User: The target is a DUF4240 domain-containing protein from Sphingobacterium.

Target sequence: MKDIEISEWFWSVINNANLNRDTLRELLDNFSKDELIRFQEEFVDASVELQEAPFTDYMEESEDGIEDIANWIVSNGKAFYFHILNNPGEIPNSVNDFTDQILYGIADEVCVEKYGESTGVY

Starting binder: MRTIVEVLRSREFREEFERLAERYMPDVLDKVLEKYEESVDALEEIPDPTWTDIVIIFRRALRKYLSRPQLKLLLDLLAAAYLENKRANQ

Modelled complex:
């Protein structure tokens, strides 16, 4: 059982990004380093939940493809994320057409650019 | 002015990477060094790679051989190289 809590603050930022990397970068530009680290932690934690059984059973992809699908689902926001958790049969087989909507890593890039160091969360 | 790929191919950095891997993951050292070189080759195919590109390429090549703390050690070293290179090219 996962004991990581994903905050309403995280989901609010994700939802406001509206699947747009540039919009997310703009939202994160005003964040402190600690906030960027927390955002990256919550993104990774949410994504990792989907990279385990039973959700991987619905994905006909390589390990790399599984990660892209999981990151894309997180990027869609809270409502979609929890809908997938309750309806894993709706998980798409591929997100290759939507890679530009994947929001993974933006917080770490902003951290590097603004604070001169990585979040250290991968 | 060097690219990040040129830094990662340098003898100086390869020796630093190898020393870290030898110290903290000796039982998989040969595989880690193999995957390192494969990852650098893959990164070279990306014009103007972002930090996210670097993280994804190296993490995906290495994660099934390493514990999470071992993987973090290597990625933190790559982050230091990336940042030093970015600063040097200002």

All structures and binding changes here come from a model's prediction of each variant's interface, not from measurement.

Is predicted binding better after K72N, or not?

Expert: No, it's predicted to be worse. In helix 5 of the binder, K72 hydrogen-bonds to the backbone of G120 in a target loop. The shorter, neutral asparagine loses that bond and rests against the target's Y122 instead, which suggests that lysine's reach or charge matters. The starting binder remains the working design.

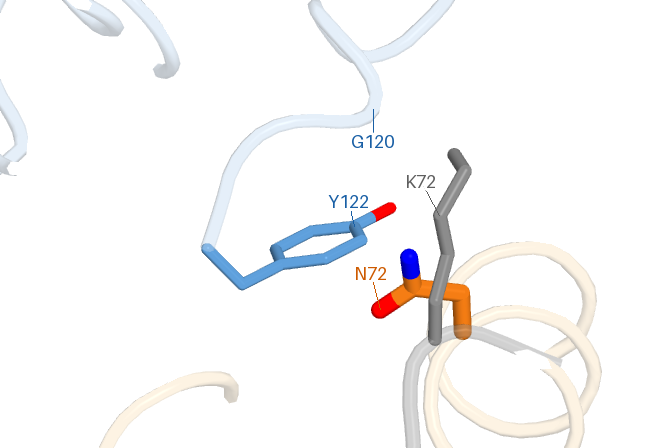
K72N beside target G120 and Y122, with the old side chain gray, the new one orange and target residues blue. Here and below, any dashes link polar atoms that lie close in one sampled model; the text counts only contacts that most of the models share.

User: Is the R59Y variant predicted to improve on the working design?

Expert: Yes, it's a predicted improvement. In binder helix 4, R59 forms a salt bridge with target E67 and hydrogen bonds to Y104 and the Y122 backbone. Tyrosine trades these for packing against Y122. The pose shifts, and the binder's K72 gains a salt bridge to target E117 and a hydrogen bond to the S118 backbone. The benefit may come from the aromatic contact, the new pose or both. R59Y joins the working design.

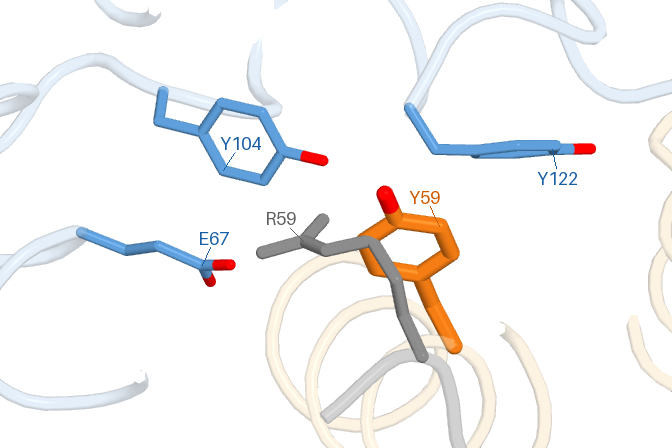
R59Y with target E67, Y104 and Y122.

User: Is the binder improved by D76E in the model?

Expert: It appears not; predicted binding worsens. In helix 5, D76 hydrogen-bonds to target S118, despite lying near the like-charged E117. Glutamate only grazes those two, and the binder's K72 loses its bonds to both. With the charge unchanged, the extra length is the likely problem.

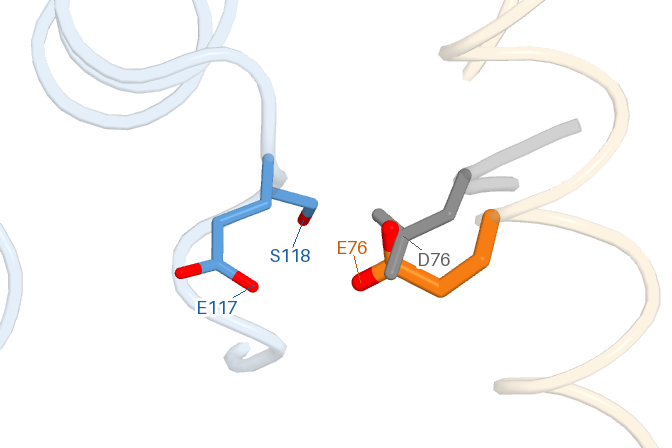
D76E next to target E117 and S118.

User: Is L75Q a predicted upgrade?

Expert: No, a large predicted downgrade. L75, in helix 5, lies against target Y122. Glutamine keeps that contact and even adds a hydrogen bond to it. A nonpolar surface seems to be worth more beside this ring, perhaps because burying an amide is costly.

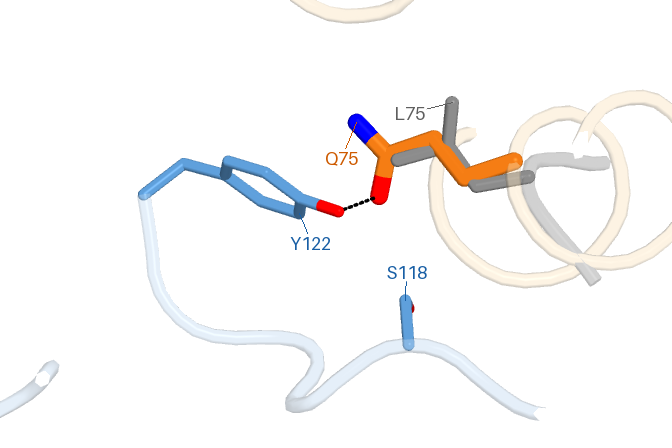
L75Q with target S118 and Y122.

User: Any predicted binding benefit from L71F?

Expert: No benefit and no harm are predicted. L71, in helix 5, only brushes target Y122, while phenylalanine sits firmly against it. But the binder's V55 loses contact with Y122, and K72 lets go of target E117 and S118. Gains and losses may cancel, and the working design keeps leucine.

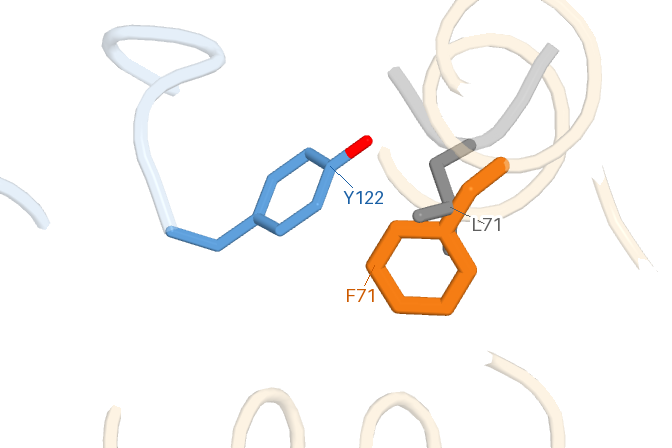
L71F beside target Y122.

User: Does the model show better binding after T52Y, or not?

Expert: It doesn't; binding is predicted to be worse. T52, in helix 4, hydrogen-bonds to target E109 and the G105 backbone. Tyrosine spreads across target R21, Y104, G105 and I106, but its only hydrogen bond is from its backbone to E109. Broader contact apparently cannot replace a small, well-placed hydroxyl.

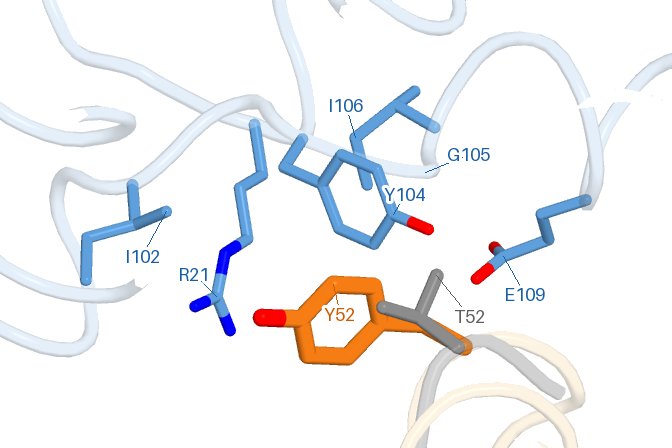
T52Y among target R21, Y104, G105, I106 and E109.

User: Would T50A be expected to improve on the working design?

Expert: No, it's a predicted step backward. Position 50, in the loop before helix 4, has only a glancing contact with target E109 as either residue. The visible change is nearby, where the binder's T52 loses its hydrogen bonds to target G105 and E109. Threonine often caps the start of a helix, so T50 may help hold that neighbor in place.

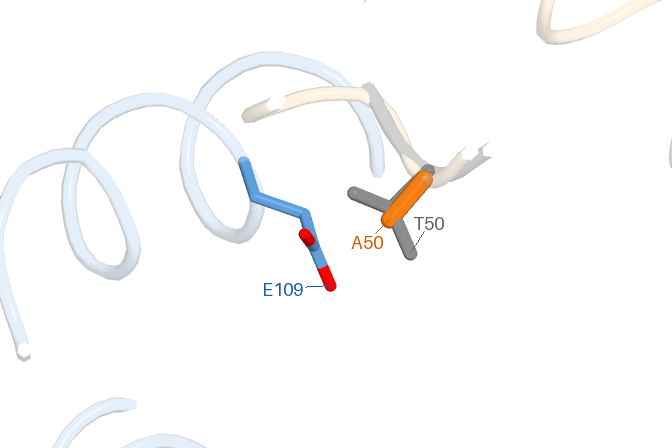
T50A near target E109.

User: Does I56M improve the binder's predicted binding?

Expert: It appears not; the prediction is far worse. Isoleucine and methionine both touch target Y104 from helix 4, and the binder's K72 loses its bond to target S118. These contacts don't explain so large a drop, though the stiffer, branched isoleucine may fit Y104 better.

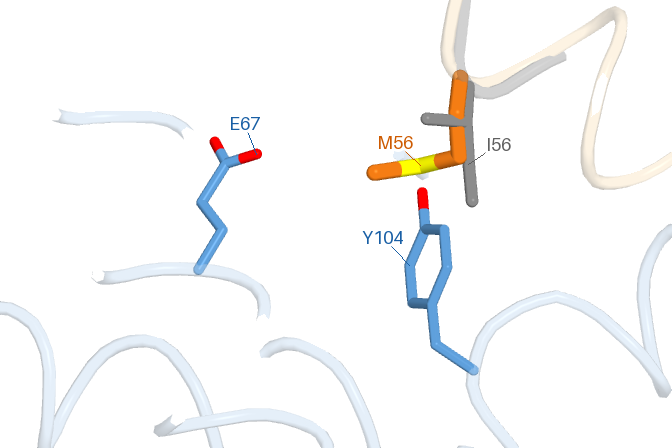
I56M with target E67 and Y104.

User: Does the model rate T52Q an upgrade?

Expert: No, it predicts a steep downgrade. Glutamine still touches target G105 and E109 but makes neither of threonine's hydrogen bonds. As with tyrosine, a longer side chain seems unable to put its polar group where this site needs it.

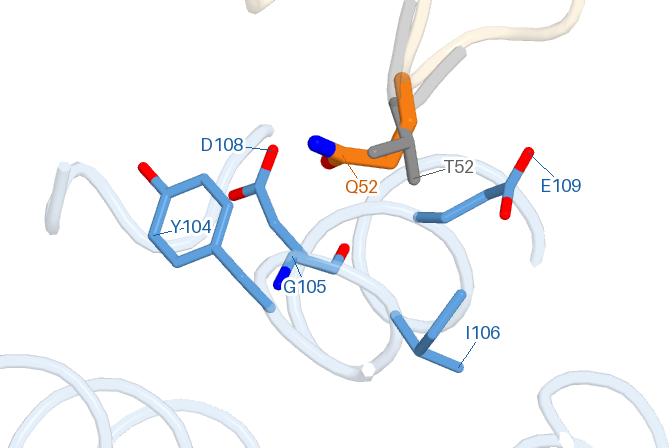
T52Q among target Y104, G105, D108 and E109.

User: Is any binding benefit expected from R60A?

Expert: None; it's a predicted liability. From helix 4, R60 forms salt bridges with the target's acidic cluster of D64, E67 and D68. Alanine scarcely reaches E67. The pose shifts, and the binder's Y59 comes away from target Y122, so the arginine probably helps orient the whole binder.

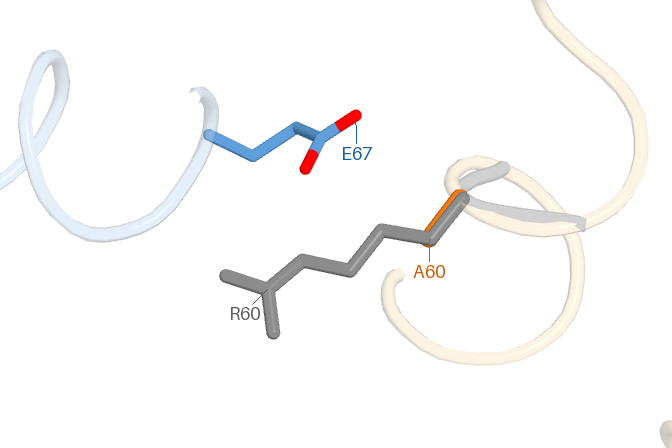
R60A near target E67, with the old binder laid onto the new pose.

User: After L75E, is computed binding better or not?

Expert: It's not; the prediction is much worse. Glutamate still meets target Y122, but the binder's D76 loses its bond to the target's S118 backbone. Like glutamine, it puts a polar group where a hydrophobic one seems to be preferred, and it also brings negative charge to an acidic surface.

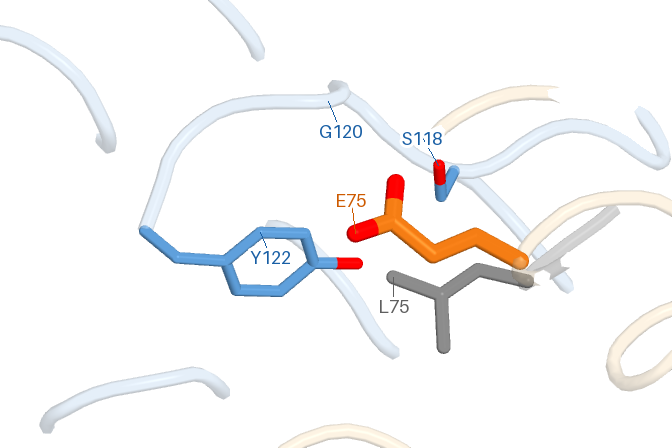
L75E with target S118, G120 and Y122.

User: Is R63A predicted to be an improvement on the working design?

Expert: No, the model makes it a step backward. R63, in a binder loop, forms salt bridges with target E63, D64 and E67, whereas alanine makes no lasting contact. The pose shifts, and the binder's W51 leaves target E109 and V112. This arginine probably shares the job of anchoring the binder to the acidic patch.

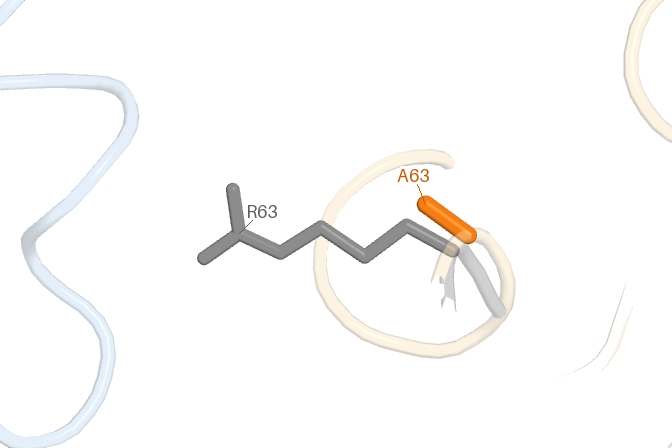
R63A, with the old binder laid onto the new pose and no target residue close enough to draw.

User: Is this binder predicted to be improved by K72D?

Expert: It appears not; modelled binding worsens sharply. K72 pairs with target E117, hydrogen-bonds to the S118 backbone and touches G120. Aspartate loses all of this and just skims Y122, while the binder's D76 also loses its hold on that loop. Together with K72N, this points to a need for a long, positive side chain, and an acid may also be repelled by E117.

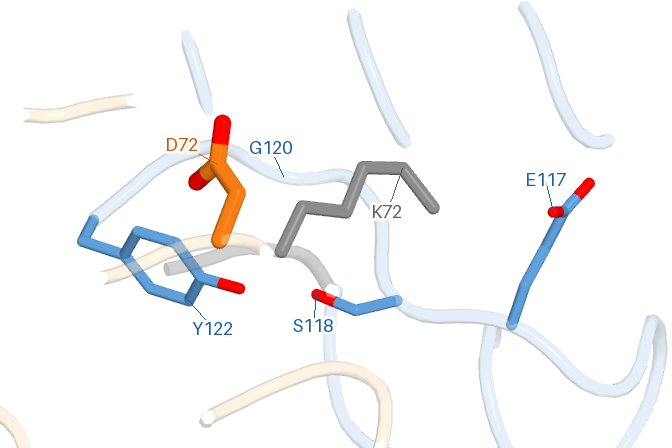
K72D with target E117, S118, G120 and Y122.

User: Is W51Y an upgrade in the predictions?

Expert: No, it's a major predicted downgrade. In helix 4, W51 hydrogen-bonds to target D108 and lies against E109 and V112. Tyrosine touches all three but loses the hydrogen bond, and the binder's K72 disengages from target E117 and S118. Tryptophan's broad ring and NH donor probably suit this spot together.

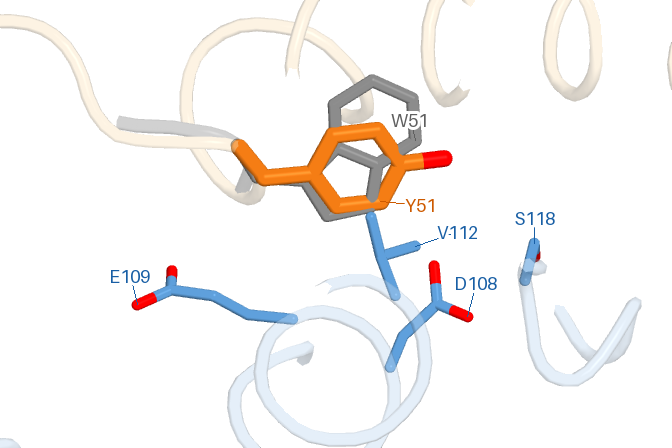
W51Y among target D108, E109, V112 and S118.

User: Any modelled binding benefit from L75F?

Expert: Yes, a predicted benefit. Phenylalanine keeps leucine's contact with target Y122, and the binder's L71 now settles against that ring too. A larger nonpolar side chain plausibly encloses the tyrosine better, which fits the poor results for glutamine and glutamate. The working design now carries R59Y/L75F.

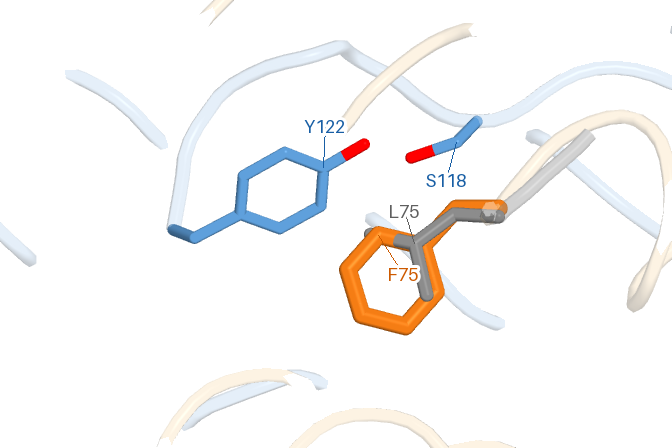
L75F with target S118 and Y122.

User: Is binding predicted to be better after V55A, or not?

Expert: Better, yes, according to the model. In helix 4, V55 touches target Y122, while alanine gives that up and only brushes D108. Elsewhere the binder gains hydrogen bonds from the T52 backbone to target E109 and from Y82 to target E113. With Y59 and F75 already around Y122, a smaller residue may relieve crowding. The working design becomes V55A/R59Y/L75F.

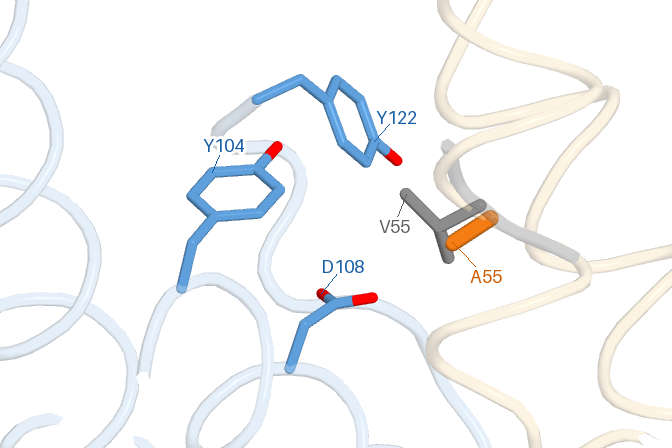
V55A with target Y104, D108 and Y122.

User: Does the model put R68T ahead of the working design?

Expert: No, they are predicted to be roughly equal. R68, in helix 5, hydrogen-bonds to the target's G120 backbone, and threonine swaps that for contact with Y122. Either the exchange is even or the position contributes little. The working design keeps arginine.

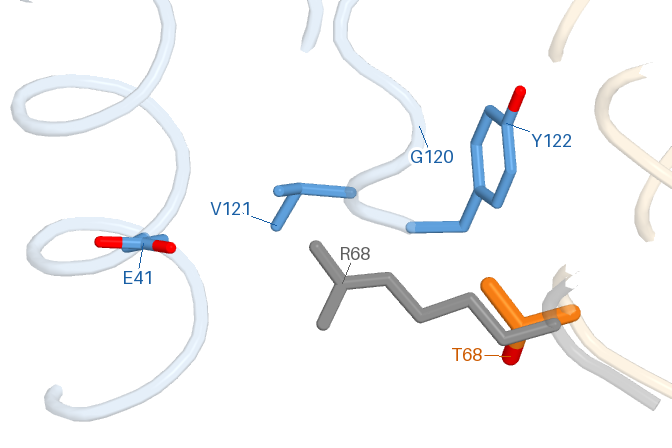
R68T with target G120, V121 and Y122.

User: Is the binder expected to be improved by R60M?

Expert: It appears not; predicted binding falls a long way. Methionine loses the salt bridges to target D64, E67 and D68 and makes only faint contact with E63. The binder's R63 also loses its bridge to D64. Since neither alanine nor the much longer methionine can stand in, arginine's charged tip is probably what counts.

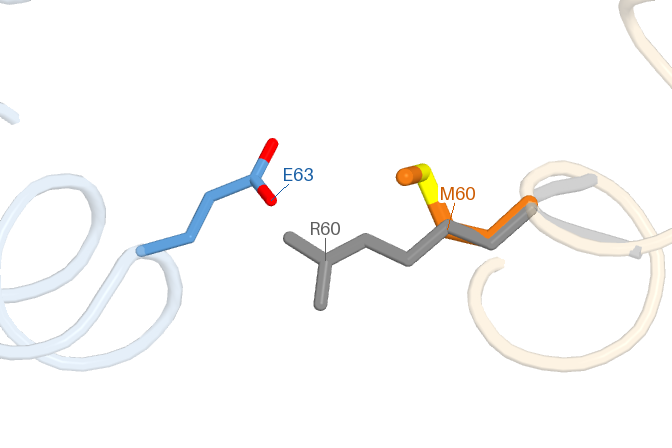
R60M near target E63, with the old binder laid onto the new pose.

User: Which design comes out best?

Expert: V55A/R59Y/L75F does. It is predicted to bind far better than the starting binder, and the model is confident in its interface.

Final sequence: MRTIVEVLRSREFREEFERLAERYMPDVLDKVLEKYEESVDALEEIPDPTWTDIAIIFYRALRKYLSRPQLKLLFDLLAAAYLENKRANQ

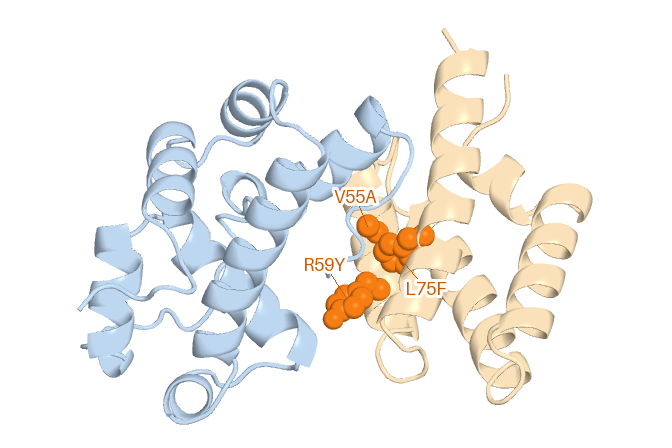
The final complex, with the target pale blue, the binder pale orange and the side chains that differ from the start as orange spheres.

User: What does this target want from a binder?

Expert: The predictions favor aromatic packing around the target's Y122, supplied by binder Y59 and F75, with a small alanine at 55. Polar or acidic replacements at 75 fare badly, and extra bulk at 71 brings no gain.

They also favor long, positive side chains facing the target's acids: binder R60 and R63 at the patch of E63, D64, E67 and D68, and binder K72 at the E117 loop. Removing or reversing those charges is best avoided, although arginine at 59 is worth trading for tyrosine and at 68 appears dispensable.

Elsewhere, exact shape seems to matter. The model prefers binder W51 against target D108, E109 and V112, and a small hydroxyl at 52 for target G105 and E109, probably supported by binder T50. It also prefers isoleucine at 56 against target Y104 and the short aspartate at 76 beside target S118. Longer side chains at 52, 56 and 76, or a smaller ring at 51, all weaken predicted binding.